Interviewer: The target is the surface-adhesin protein E-like domain-containing protein from Neisseria animalis: MLSGKPAAPRGDWIQATDGTYVKKSSVYLLKNGRRTAQLMKVYGHSKMYDNNGATYRYAVFETEFDCLSWNRQRKLDATALSAPEYTAENIVGKLPFSKEWDSYREGSIGDYQWRAVCRL

The starting nanobody, numbered sequentially rather than by an antibody scheme, is: QVQLQESGGGLVQAGGSLRLSCAASGSTDNINIWGWYRQAPGKEREFVAGISSRGYTGYADSVKGRFTISRDNAKNTVYLQMNSLKPEDTAVYYCAVDKLVRYPSGTPVPILYDYWGQGTQVTVSS

Designer: All structures and binding outcomes here are computed predictions, not measurements.

Interviewer: The first mutant combines I51E, T107I and D114N. CDR2's Ile51 grazes the target's Met48. In CDR3, Thr107 hydrogen-bonds to the target's Asp102, while Asp114 hydrogen-bonds to its His45 and forms a salt bridge with its Lys47. What happens?

Designer: It ranks lower, so the starting design remains the incumbent. Glu51 still grazes Met48, Ile107 only brushes the target's Ser98, and Asn114 keeps just a hydrogen bond to Lys47. Losing polar contacts probably hurts, though no single mutation can be blamed.

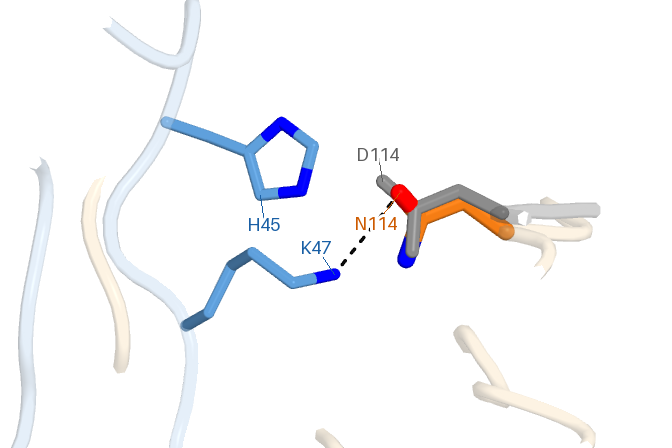
D114N beside the target's His45 and Lys47, with the old side chain gray, the new one orange and target residues blue. The close-ups each come from a single predicted structure, whose polar contacts are dashed; the text follows the consensus of the predictions, so the two can differ.

Interviewer: What about G58L? Gly58, in CDR2, lightly touches the target's Met48 and Gly53.

Designer: The mutant ranks far lower and has no reliable pose. Leucine is probably too bulky for the space there.

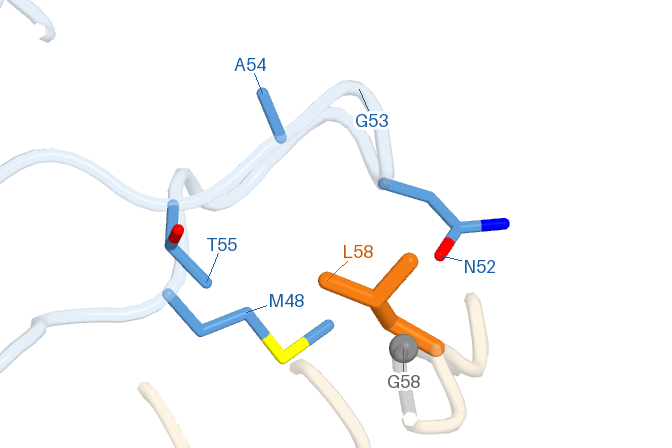
G58L with the target's Met48 and Asn52 through Thr55.

Interviewer: And I51S, at the isoleucine that grazes the target's Met48?

Designer: The ranking is essentially unchanged, and the incumbent stays. Serine makes the same faint contact, suggesting this side chain contributes little to the interface.

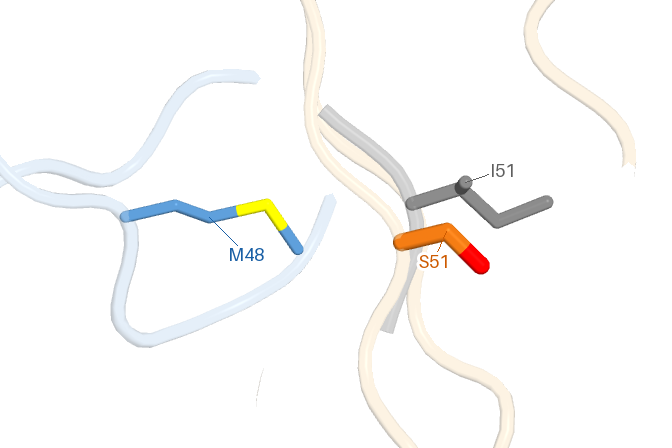
I51S near the target's Met48.

Interviewer: CDR3's Asp98 forms a salt bridge with the target's Lys47. How does D98E fare?

Designer: It ranks higher and becomes the incumbent. Glu98 keeps the bridge, and the binder's Tyr56 gains packing against the target's Asn52. Glutamate's extra methylene may bring the same charge to the lysine with better geometry.

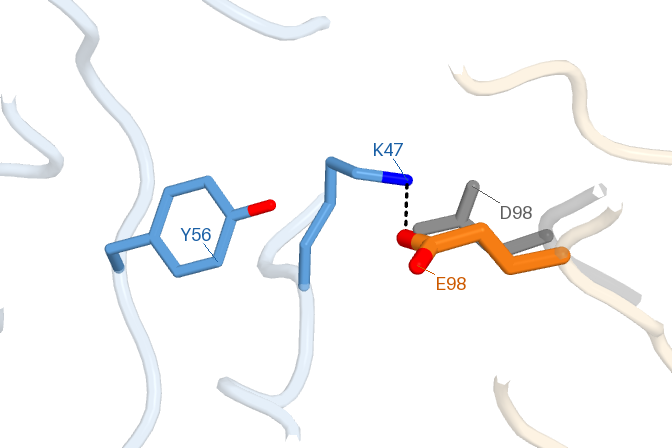
D98E with the target's Lys47 and Tyr56.

Interviewer: What does G50M do? Gly50, in CDR2, just brushes the target's Met48.

Designer: That one ranks far lower, with no dependable pose. The glycine probably leaves room for Met48, which a long side chain would crowd.

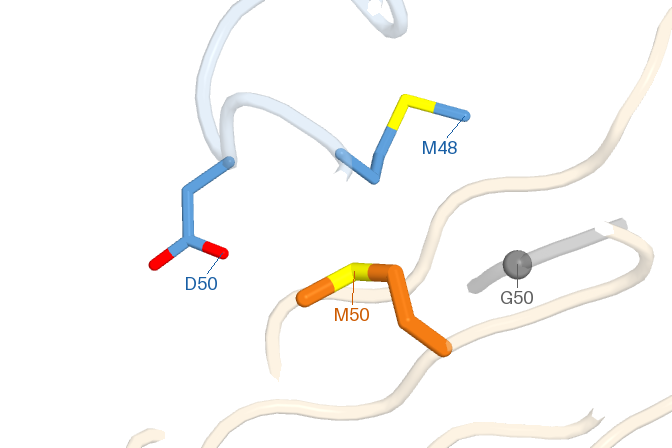
G50M beside the target's Met48 and Asp50.

Interviewer: CDR3's Pro108 has no consistent contact with the target. What comes of P108L?

Designer: A higher rank, making it the incumbent. Leu108 only skims the target's Pro96, but the pose shifts, and the binder's Tyr103 now packs against the target's Ser98 and Glu100 and hydrogen-bonds to its Asp102. The binder's Ser52, Tyr56 and Leu112 lose contacts with the target's Asp50, Asn52 and Pro96, respectively. The benefit seems indirect: removing proline's constraint may let the loop settle differently.

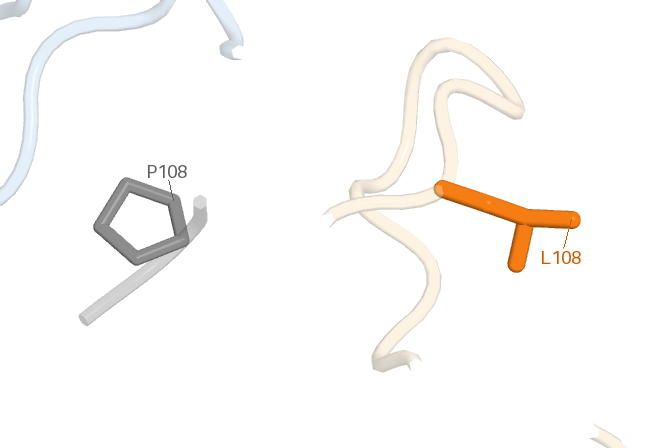
P108L, with the old binder laid onto the new pose and no target residue close enough to draw.

Interviewer: Take P104S, V109P and L112F together, all in CDR3. Pro104 grazes the target's Glu100, Val109 rests on its Pro96 and Phe97, and Leu112 now lies against its Ile109.

Designer: They rank far lower. Ser104 and Phe112 find no stable contact, Pro109 sits on the target's Phe97 and Ser98, and the binder's Tyr103 loses the contacts it has just gained. Removing one proline and adding another may reshape the loop, though the effects cannot be separated.

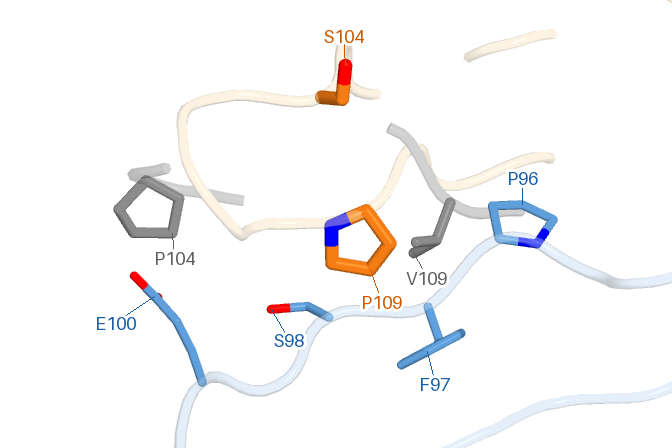
V109P and P104S with the target's Pro96, Phe97, Ser98 and Glu100.

Interviewer: How about I33V, R54K and L112D? CDR1's Ile33 packs against the target's Met48 and Asp50, CDR2's Arg54 hydrogen-bonds to its Asn51, and Leu112 contacts its Ile109.

Designer: This mutant ranks higher, and all three mutations enter the incumbent. Val33 keeps the same packing, Lys54 forms a salt bridge with the target's Asp50, and Asp112 forms one with its Lys41. The binder's Asn32 also gains packing on Asp50, its Ser52 regains a hydrogen bond to that residue's backbone, and its Tyr56 again meets the target's Asn52. Better charge pairing is a plausible reason, but the credit belongs to the group.

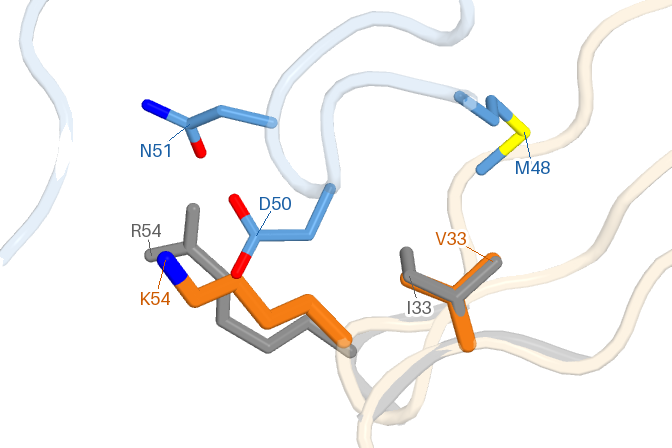
I33V and R54K with the target's Met48, Asp50 and Asn51.

Interviewer: Consider Y56E, G58S and Y103G. The binder's Tyr56 lies against the target's Asn51 and Asn52, Gly58 skims its Met48 and Gly53, and Tyr103 contacts its Ser98, Glu100 and Asp102.

Designer: The combination ranks lower. Glu56 retains the packing, and Ser58 fits against Met48 and Gly53, hydrogen-bonding to the latter's backbone. Gly103, however, makes no lasting contact, and the binder's Ser105 trades its hydrogen bonds to Glu100 for packing. Losing Tyr103's ring and hydroxyl is a likely cost, though that mutation is not isolated.

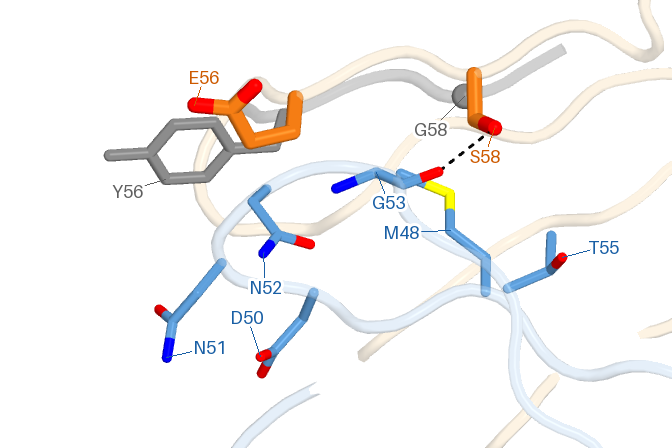
Y56E and G58S with the target's Met48, Asp50 through Gly53, and Thr55.

Interviewer: What of E98Y, at the glutamate paired with the target's Lys47?

Designer: Tyrosine ranks lower. It packs against Lys47 but cannot form a salt bridge, and the binder's Val109 adds a contact with the target's Ser98. Both acidic residues give that bridge, so negative charge appears to matter here.

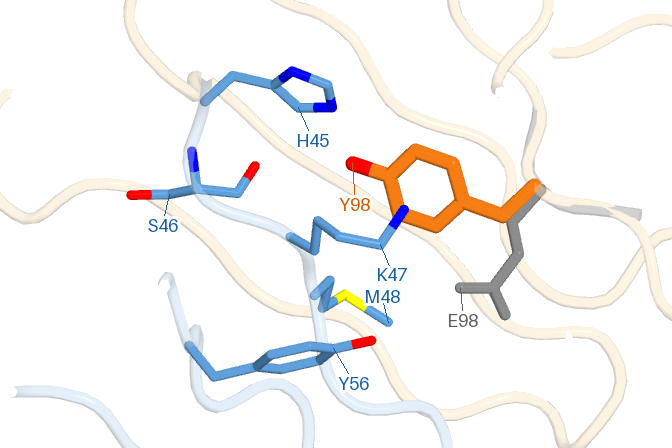
E98Y with the target's His45 through Met48 and its Tyr56.

Interviewer: Now T57V, P110S and D112E. CDR2's Thr57 brushes the target's Met48, Asn52 and Gly53. In CDR3, Pro110 rests on the target's Pro96 and Asp112 pairs with its Lys41.

Designer: The result ranks below the incumbent. Val57 makes the same light contacts, Ser110 only grazes Pro96, and Glu112 has no steady partner. The binder's Asp114 also stops packing on the target's His45. Lost packing and the lost bridge may both contribute, and keeping a charge evidently need not keep its pairing.

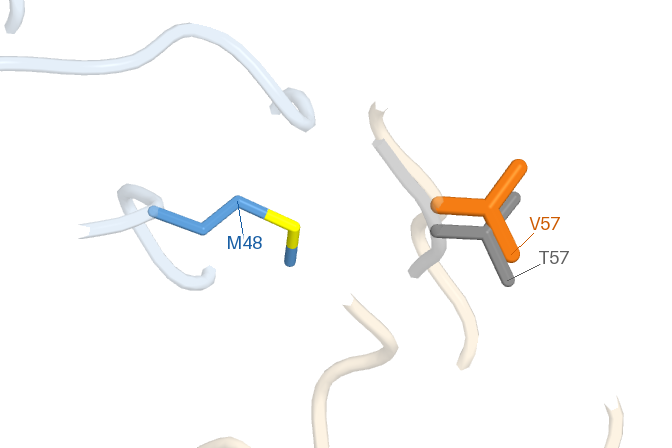
T57V near the target's Met48.

Interviewer: And G50W, T57Y and S105Y? Gly50 and Thr57 sit lightly against the target around its Met48, while CDR3's Ser105 hydrogen-bonds to its Glu100 through both backbone and side chain.

Designer: The mutant ranks far lower, and no convincing pose emerges. Any of these rings could interfere, but tryptophan crowding position 50 would fit the earlier methionine result.

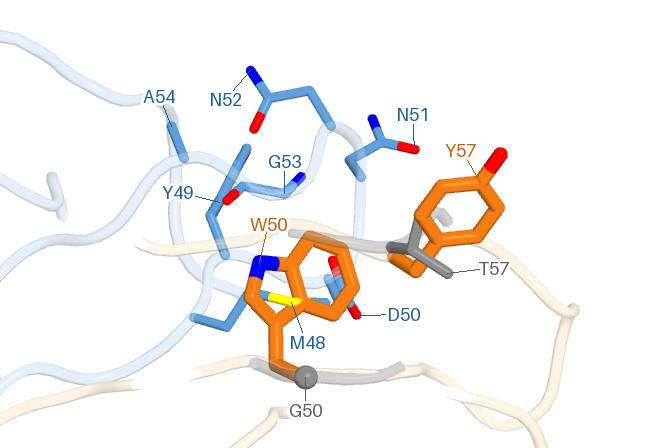
G50W and T57Y laid onto the earlier design's pose, with the target's Met48 through Ala54.

Interviewer: Where do K54H, P104R and P110I land? Lys54 pairs with the target's Asp50, Pro104 grazes its Glu100, and Pro110 packs against its Pro96.

Designer: About level with the incumbent, which stays. His54 touches Asp50 without a salt bridge, and Ile110 keeps the Pro96 packing. Arg104 forms bridges to the target's Glu100 and Asp102 and hydrogen-bonds to the backbone of its Trp101. Gains and losses may cancel, or these contacts may count for little.

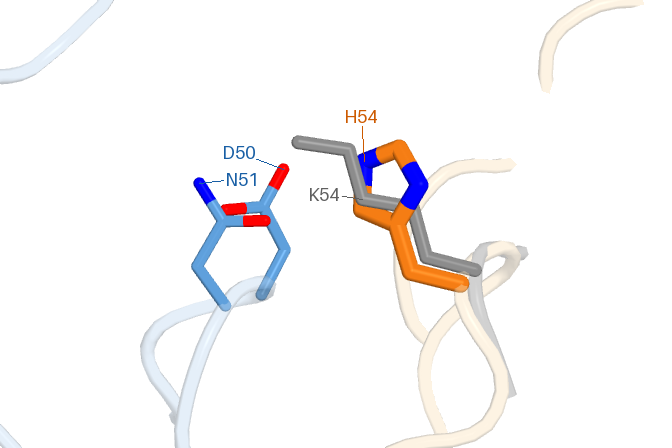
K54H beside the target's Asp50 and Asn51.

Interviewer: What about P104H alone, at that proline skimming the target's Glu100?

Designer: There is no real change in rank, so it is not kept. His104 hydrogen-bonds to Glu100 through its backbone, without an evident predicted benefit. The proline itself seems dispensable.

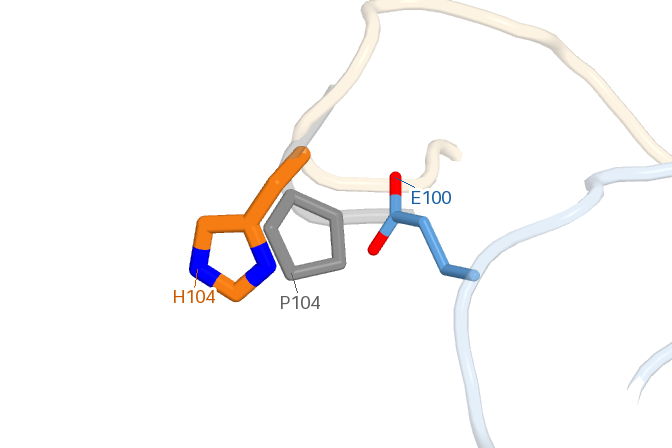
P104H beside the target's Glu100.

Interviewer: CDR2's Ser52 packs against the target's Asp50 and hydrogen-bonds to its backbone. How does S52E do?

Designer: It ranks far lower. Glu52 merely brushes the target's Met48, and the binder's Asn32 and Val33 lose their hold on Asp50 too. A longer, negative side chain probably both crowds and repels that aspartate.

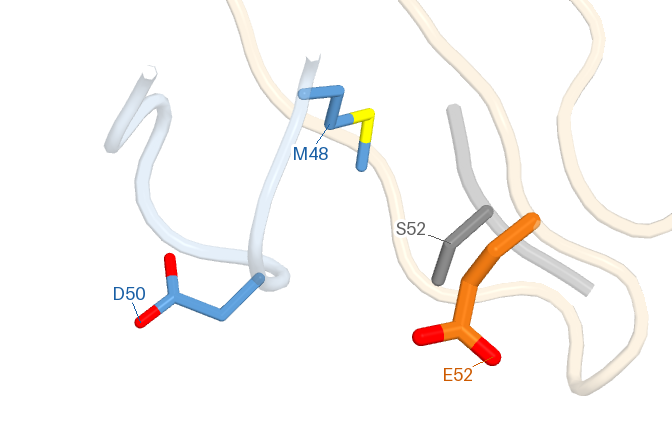
S52E with the target's Met48 and Asp50.

Interviewer: And Y56R, where the binder's tyrosine packs against the target's Asn51 and Asn52?

Designer: The two rank about equally, and the incumbent remains. Arg56 preserves the packing and adds a hydrogen bond to Asn51's backbone. An aromatic ring appears unnecessary here.

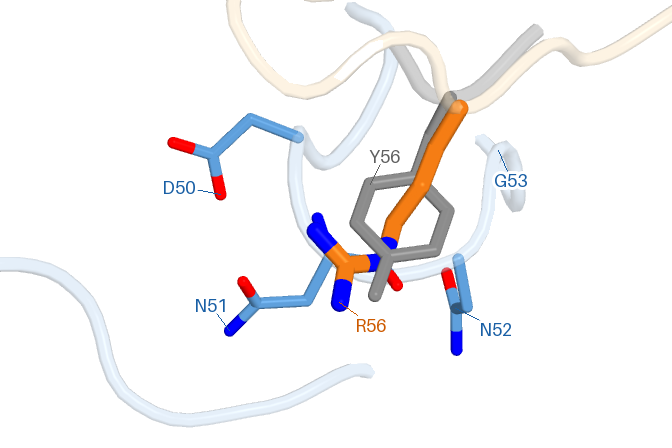
Y56R with the target's Asp50 through Gly53.

Interviewer: What happens with N32S, G50R and Y56L? CDR1's Asn32 packs against and hydrogen-bonds to the target's Asp50, Gly50 grazes its Met48, and Tyr56 rests on its Asn51 and Asn52.

Designer: They rank far lower, without a trustworthy pose. Bulk at position 50 is again a suspect, though the other mutations may contribute.

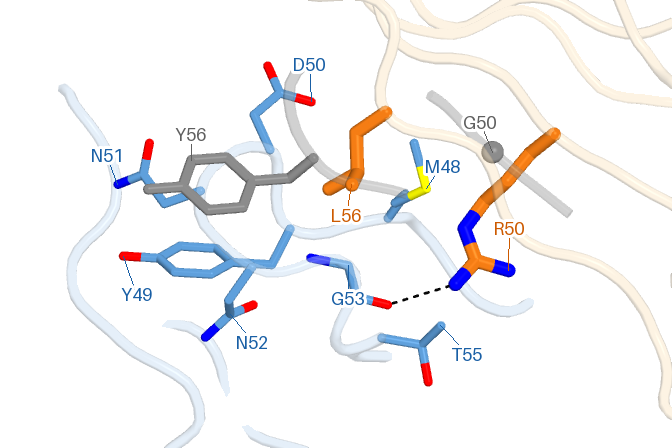
Y56L and G50R with the target's Met48 through Gly53 and its Thr55.

Interviewer: Which design comes out best overall?

Designer: The one carrying I33V, R54K, D98E, P108L and L112D. It ranks far higher than the start, and its interface is predicted with confidence: QVQLQESGGGLVQAGGSLRLSCAASGSTDNINVWGWYRQAPGKEREFVAGISSKGYTGYADSVKGRFTISRDNAKNTVYLQMNSLKPEDTAVYYCAVEKLVRYPSGTLVPIDYDYWGQGTQVTVSS

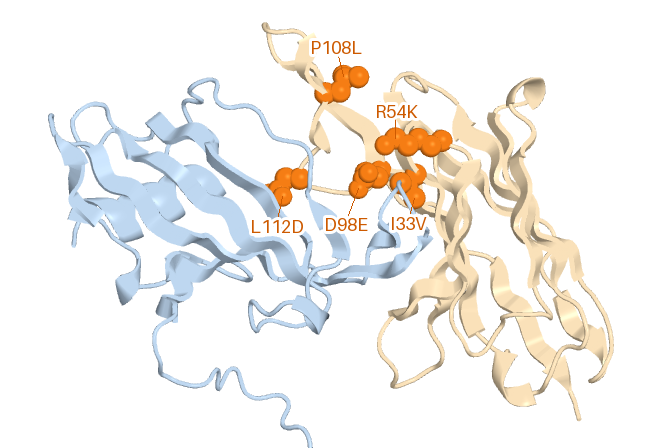
The whole final complex, with the target pale blue, the binder pale orange and side chains that differ from the start as orange spheres.

Interviewer: So what does this target want from a binder?

Designer: The predictions favor acidic side chains facing the target's lysines: Glu98 and Asp114 for Lys47, and Asp112 for Lys41. The target's Asp50 suits polar or positive neighbors, supplied by Asn32, Ser52 and Lys54, while its Met48 packs against the binder's Val33 and Phe47.

In CDR3, the favored arrangement has leucine at 108, Tyr103 and Ser105 hydrogen-bonding to the target's Asp102 and Glu100, and nonpolar Val109 and Pro110 against its Phe97 and Pro96. In the framework, Tyr37 and Trp116 contact the target's His45 and Glu44 pairs with its Arg57, though no mutant probes these.

Binder positions 51, 56 and 104 tolerate some substitution. The predictions argue against bulk in place of Gly50 or Gly58, glutamate at 52, and giving up the negative charge at 98.